Client: Which surface of the target does this nanobody cover?

Consultant: The target is a type II toxin-antitoxin mRNA interferase toxin of the RelE/StbE family. The binder covers a mostly helical face, along with nearby strand residues and the start of the chain. The structures and binding effects here are all computed, not measured.

Client: Here are the sequences, numbered sequentially rather than by an antibody scheme.

Target: MYKLAIKEKLDKKFKKLQKKDKEMLRLIERKVRDILEDPYRFKPLRKPLQNKRRVHIGGSFVLIYEVNEEEKIVTLFDFDHHDNVYKIIPPIF

Starting binder: QVQLVESGGGLVQAEGSLRLSCLVSGDDFNYFAKGWYRQAPGKQREFVARIDVGGDTDYADSVRGRFTISKDNSKKTLYLQMGSLQPEDTAVYYCRLDSLLKYWGQGTQVTVSS

The two are predicted to dock like this:
């Protein structure tokens, strides 16, 4: 049902993962299939960022995405260790 | 690993028809957009047709009205019905799946004789 879009910086990270850690890429692909089946199953970020959602990958990593329900698009924003992910997301107010 | 296998290419006379198939292994077929590209000798690979998850289609202008893309989710197979073929359609045709990365098949040769 939902179309997939990927931010350019994350696309580059995925290309690196294909070369350096295919198993992590497979885990992300599995979670992305789960997101596309039900984009609302994983928790939103806290206000005012609640239009973005997070899902844990492999215990220590997080994938950040957004849902455009009108256009039926899931956009993948970032993937990183949970300690680092907030560098890209605006500060929680 | 995702594998894409094209078939159905061959030699056909101008104004003829062919149907290409692309079988996709693994669990990704139903979730991602997929399409056909082609590469003629000495040219860059170019877009031919795409079908998204919802079934919306798009075509290169050079094939619009002559080619039809379709899919069968239960068979995990992408199709390209090619009609009114011309010598300029001669190329290797590639299937592509747009997952987190773009995954390509090995290609199938289509040759249209005058």

In the first trial, how's binding affected by L100F?

Consultant: Very negatively, the prediction says. The binder's Leu100, in CDR3, rests against the target's Phe14, Ile28, Glu29 and Val32. With phenylalanine, no reliable binding arrangement emerges. This largely hydrophobic patch may lack room for a rigid ring.

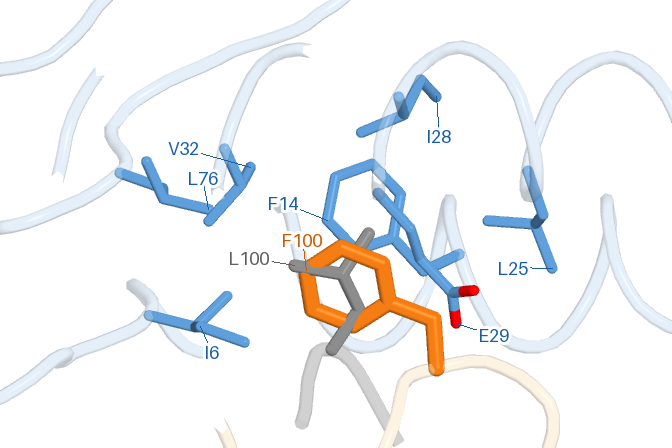
The L100F swap near the target's Phe14, Ile28, Glu29 and Val32, with the old side chain gray, the new one orange and target residues blue. In every panel, a dashed line is a polar contact in that particular model; only those that persist from model to model count as bonds in the text.

Client: Can V53L be regarded as beneficial for engaging the target?

Consultant: No, it is predicted to be highly detrimental. The binder's Val53, in CDR2, touches the target's Met1, and with leucine the complex becomes uncertain. Both are hydrophobic, so leucine's longer reach may be the trouble.

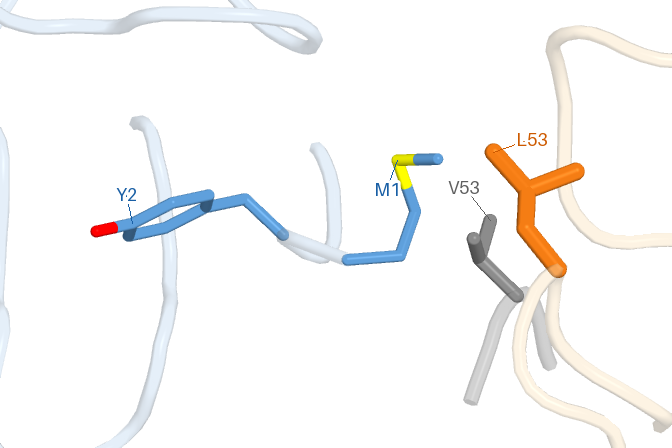
The V53L swap beside the target's Met1 and Tyr2.

Client: Could you tell me how binding shifts, if at all, with D27Y and Y31G together?

Consultant: Predicted binding shifts sharply downward. In CDR1, Asp27 lies against the target's Arg33, while Tyr31 covers the target's Arg33, Leu36 and Glu37 and hydrogen-bonds to that glutamate. The variant has no dependable placement. It gives up both a complementary charge and a broad ring, so I can't blame either swap alone.

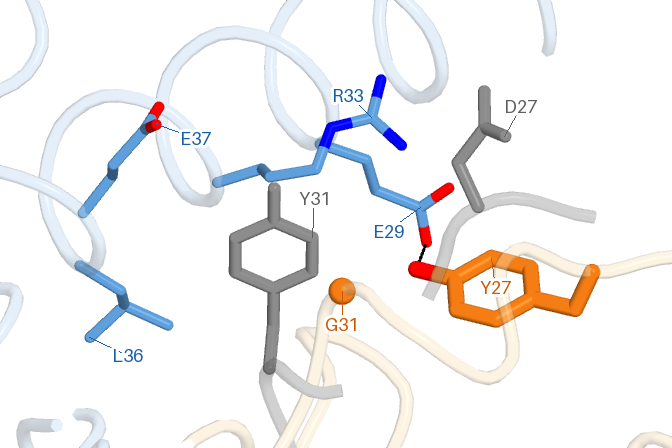
The D27Y and Y31G swaps with the target's Glu29, Arg33, Leu36 and Glu37.

Client: What consequence does K102G have for binding?

Consultant: Binding is predicted to become weaker. Neither lysine nor glycine at this CDR3 position keeps steady contact with the target, but other contacts shift. The binder's Asp56, Ser99 and Leu100 gain contacts with the target's Lys3, Glu29 and Leu25, respectively, while its Asp27, Phe32 and Leu101 lose the target's Arg33, Val32 and Phe14. Glycine may loosen the loop. The starting binder remains the best design so far.

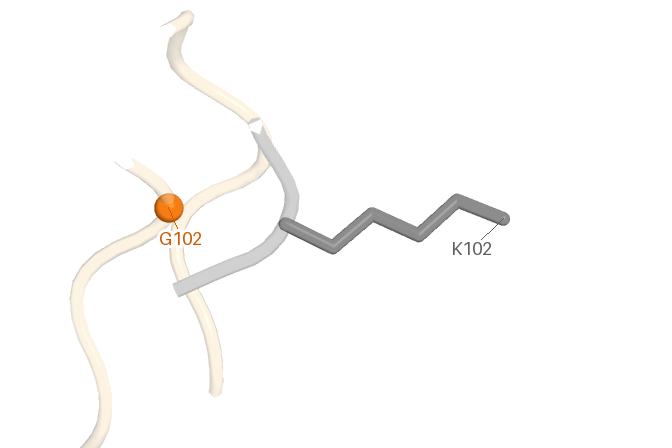
The K102G swap, with no target residue close enough to show.

Client: How's binding affected by D28Y with G54D?

Consultant: Positively, in the prediction. Asp28, in CDR1, forms a salt bridge with the target's Arg33 but sits near the like charge of the target's Glu29. Tyrosine instead hydrogen-bonds to Glu29 and lies along it, Arg30 and Arg33. In CDR2, Gly54 has no steady contact, whereas aspartate forms a salt bridge with the target's Lys3.

Elsewhere, the binder's Asp27 gains salt bridges to the target's Arg30 and Arg33, and its Val53 reaches Lys3. The binder's Tyr31 loses its hydrogen bond to the target's Glu37, Leu100 loses Val32, and Leu101 loses Phe14. Better charge matching is a plausible explanation, though the swaps' contributions can't be separated. Both carry forward in the best design so far.

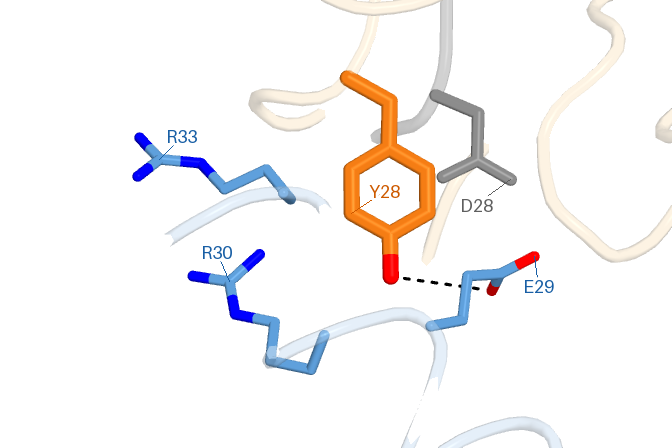
The D28Y swap with the target's Glu29, Arg30 and Arg33.

Client: Can Y31Q be regarded as beneficial?

Consultant: No, it is computed to be severely detrimental. The binder's Tyr31 now spreads over the target's Met1, Arg33, Leu36 and Glu37, and glutamine leaves the binding arrangement unresolved. Glutamine can still hydrogen-bond, which suggests that the ring's broad surface is what matters.

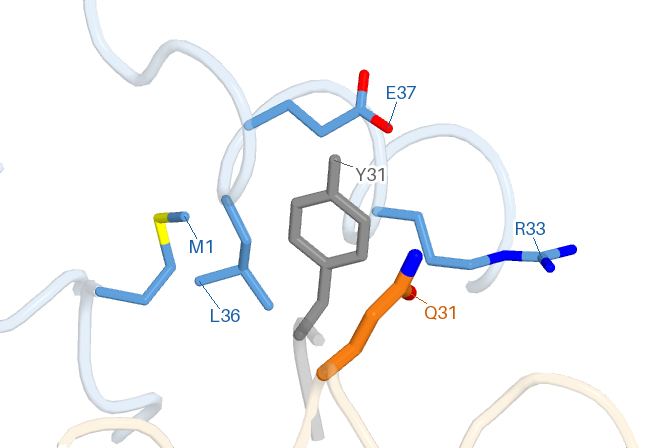
The Y31Q swap with the target's Met1, Arg33, Leu36 and Glu37.

Client: How does binding shift with F32I and L101M?

Consultant: Far downward, as modelled. Phe32, in CDR1, meets the target's Val32, Arg33 and Leu36. Leu101, in CDR3, meets the target's Gln18, Lys22, Leu25 and Arg26, and its backbone hydrogen-bonds to Glu29. The variant finds no convincing fit. Both replacements are hydrophobic, so shape may matter at one or both positions.

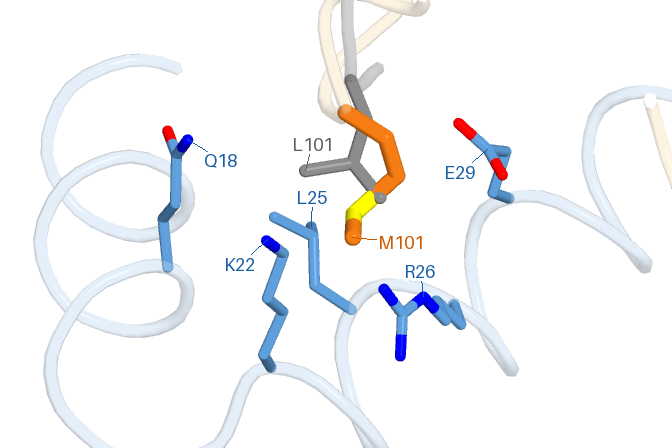
The L101M swap, laid onto the earlier design's pose, with the target's Gln18, Lys22, Leu25, Arg26 and Glu29.

Client: What consequence does L100I have?

Consultant: Predicted binding becomes weaker. The binder's Leu100 now touches the target's Phe14, Leu25, Ile28 and Glu29, with a backbone hydrogen bond to Glu29. Isoleucine keeps the packing and adds the target's Ile6 and Val32, but loses that bond. The binder's Asp27 also loses its salt bridge to the target's Arg30, and Tyr28 loses its hydrogen bond to Glu29 and its contact with Arg33. Branching closer to the backbone may reseat the binder at the expense of polar contacts.

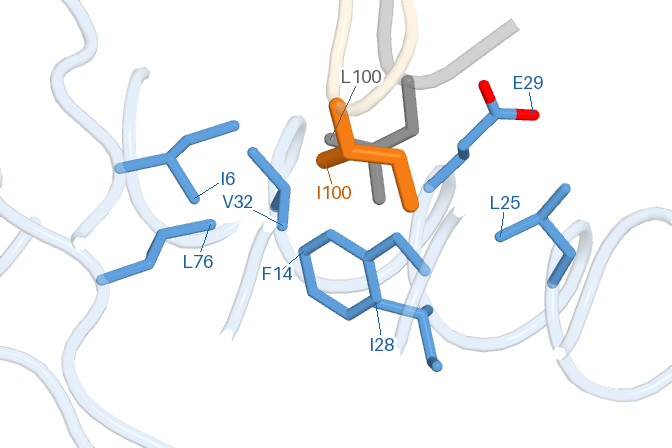
The L100I swap with the target's Ile6, Phe14, Leu25, Ile28, Glu29 and Val32.

Client: How's binding affected by L100K?

Consultant: Very negatively, by prediction. Leucine's contacts with the target's Phe14, Leu25, Ile28 and Glu29 give way to an uncertain complex. Although Glu29 is nearby, lysine probably puts its charge among hydrophobic side chains, where shedding water is costly.

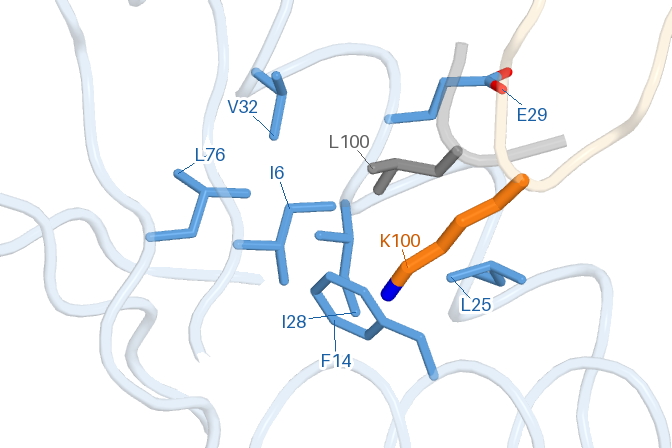
The L100K swap, laid onto the earlier design's pose, with the target's Phe14, Leu25, Ile28 and Glu29.

Client: Can Y28W with L100T be regarded as beneficial?

Consultant: No, the pair is predicted to be strongly detrimental, with no trustworthy placement. Tryptophan is bulkier than the binder's Tyr28 and lacks the hydroxyl suited to bonding with the target's Glu29. Threonine is smaller and more polar than the binder's Leu100, and may fill the patch at the target's Phe14, Leu25 and Ile28 poorly. Either could be responsible.

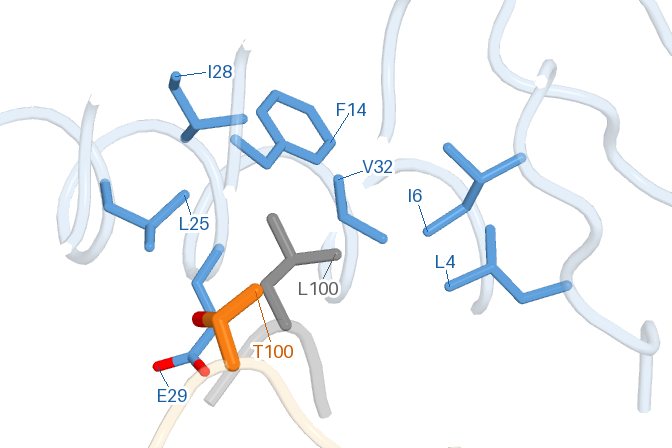
The L100T swap, laid onto the earlier design's pose, with the target's Phe14, Leu25, Ile28, Glu29 and Val32.

Client: Could you tell me how binding shifts with D56E?

Consultant: It shifts upward in the prediction. Asp56, in CDR2, forms a salt bridge with the target's Lys3, and so does glutamate. The longer side chain may reach more comfortably, but the contacts themselves don't explain the gain. Glu56 joins the best design so far.

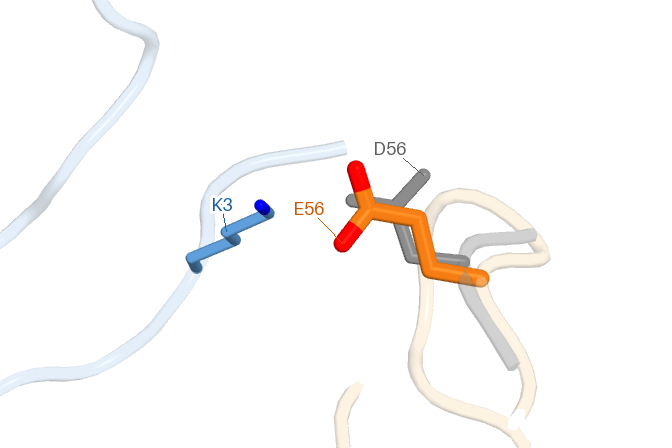
The D56E swap beside the target's Lys3.

Client: What consequence does V53T have?

Consultant: Binding is expected to become weaker. The binder's Val53 touches the target's Met1 and Lys3. Threonine keeps Met1 and adds a hydrogen bond to the backbone of the target's Tyr2, but loses Lys3. Taken with the leucine trial, this suggests the position prefers something both compact and nonpolar.

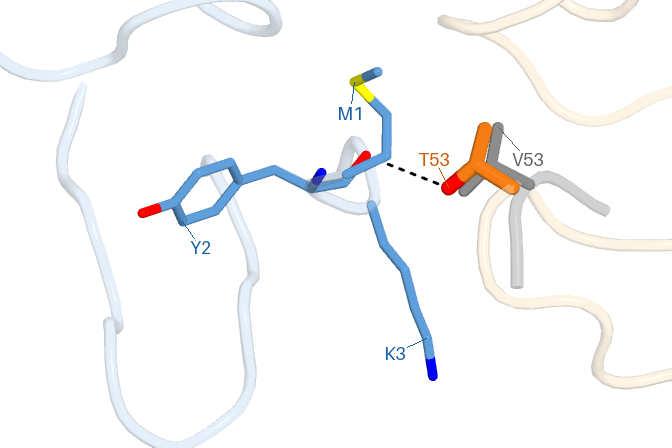
The V53T swap with the target's Met1, Tyr2 and Lys3.

Client: How's binding affected by D54Y with S99G?

Consultant: Very negatively, as computed. The binder's Asp54 lies against the target's Lys3 in a salt bridge, and Ser99, in CDR3, touches and hydrogen-bonds to the target's Glu29. The variant has no well-defined position on the target. Removing the charge, removing the hydroxyl, or both could account for that.

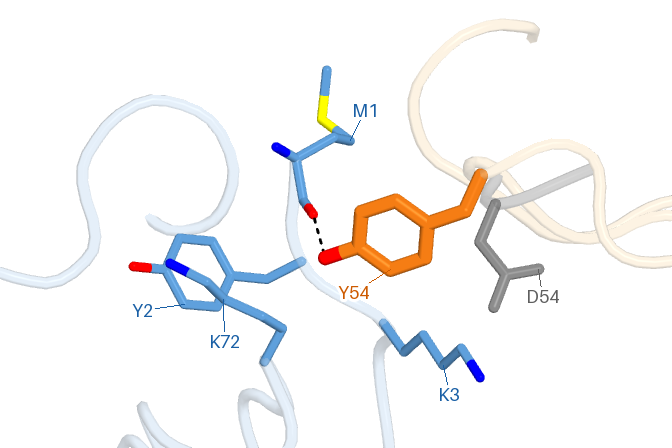
The D54Y swap with the target's Met1, Tyr2, Lys3 and Lys72.

Client: Can A33P be regarded as beneficial?

Consultant: Yes, it is predicted to be beneficial. Neither alanine nor proline at this CDR1 position touches the target steadily, so contacts offer no explanation. Proline restricts the backbone and might steady the binder's neighboring Tyr31 and Phe32. Pro33 is kept in the best design so far.

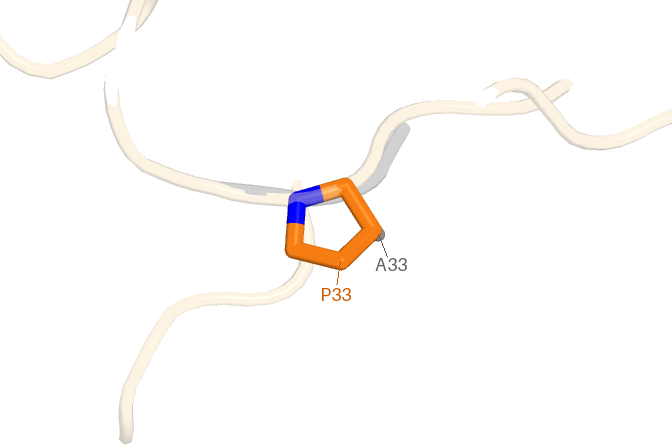
The A33P swap, with no target residue close enough to show.

Client: How does binding shift with Y103K?

Consultant: Steeply downward, in the prediction. Tyr103, in CDR3, hydrogen-bonds to the target's Arg26 and Glu29 and rests against that glutamate. With lysine, no credible complex appears. Lysine could pair with Glu29, but it lacks the ring and may be repelled by Arg26.

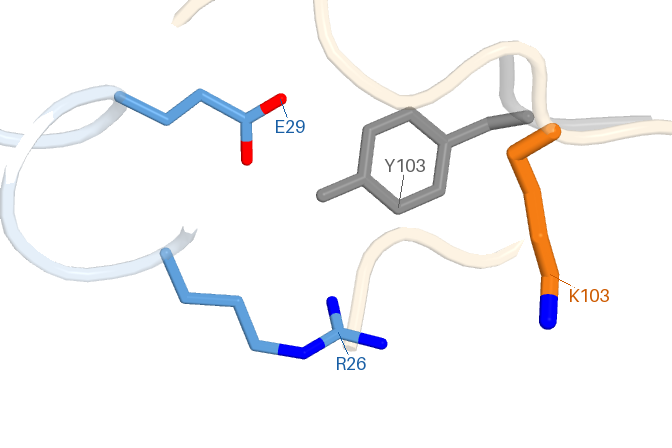
The Y103K swap, laid onto the earlier design's pose, with the target's Arg26 and Glu29.

Client: What consequence do Y28F and F32L have together?

Consultant: Predicted binding becomes much weaker. The binder's Tyr28 lies against the target's Glu29 and Arg33 and hydrogen-bonds to Glu29, while its Phe32 covers the target's Val32, Arg33 and Leu36. The variant can't be placed reliably. One swap removes a hydroxyl and the other a ring, and this trial can't tell their effects apart.

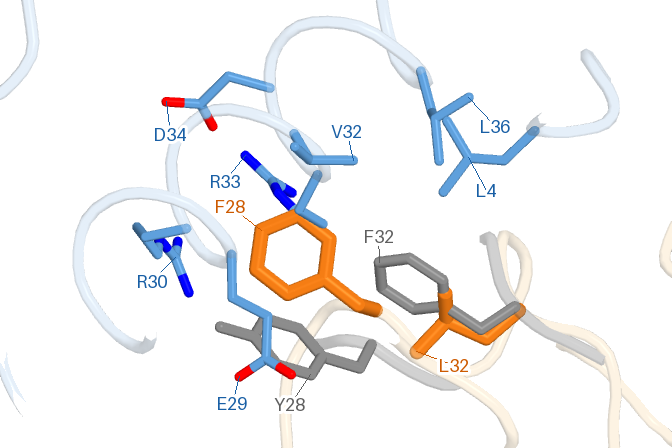
The Y28F and F32L swaps, laid onto the earlier design's pose, with the target's Glu29, Arg30, Val32, Arg33 and Leu36.

Client: Which design comes out best overall?

Consultant: The one carrying D28Y, A33P, G54D and D56E. It is predicted to bind far better than the start, and its interface is modelled with confidence.

Final binder: QVQLVESGGGLVQAEGSLRLSCLVSGDYFNYFPKGWYRQAPGKQREFVARIDVDGETDYADSVRGRFTISKDNSKKTLYLQMGSLQPEDTAVYYCRLDSLLKYWGQGTQVTVSS

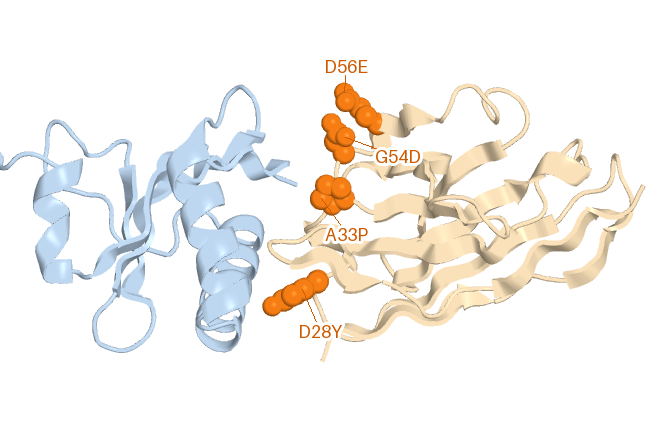
The whole final complex, with the target pale blue, the binder pale orange and side chains that differ from the start as orange spheres.

Client: So what does this target want from a binder?

Consultant: The predictions favor leucine at binder position 100, against the target's Phe14, Leu25 and Ile28. The target's Glu29 is a hydrogen-bonding hub, served by the binder's Tyr28, Ser99 and Tyr103 and the backbones of Leu100 and Leu101. The binder's aromatic Tyr31 and Phe32 cover the helix around the target's Arg33 and Leu36.

Acidic side chains suit the flanking positive charges: the binder's Asp27 pairs with the target's Arg30 and Arg33, and its Asp54 and Glu56 with the target's Lys3. Compact, nonpolar valine is favored at binder position 53, and proline at 33. The evidence for binder positions 27, 28, 32, 54, 99 and 101 is less direct, since they change only in paired swaps.

The predictions argue against a ring, a charge or branching near the backbone at binder position 100, a longer or polar side chain at 53, giving up the tyrosines at 31 and 103, and glycine at 102.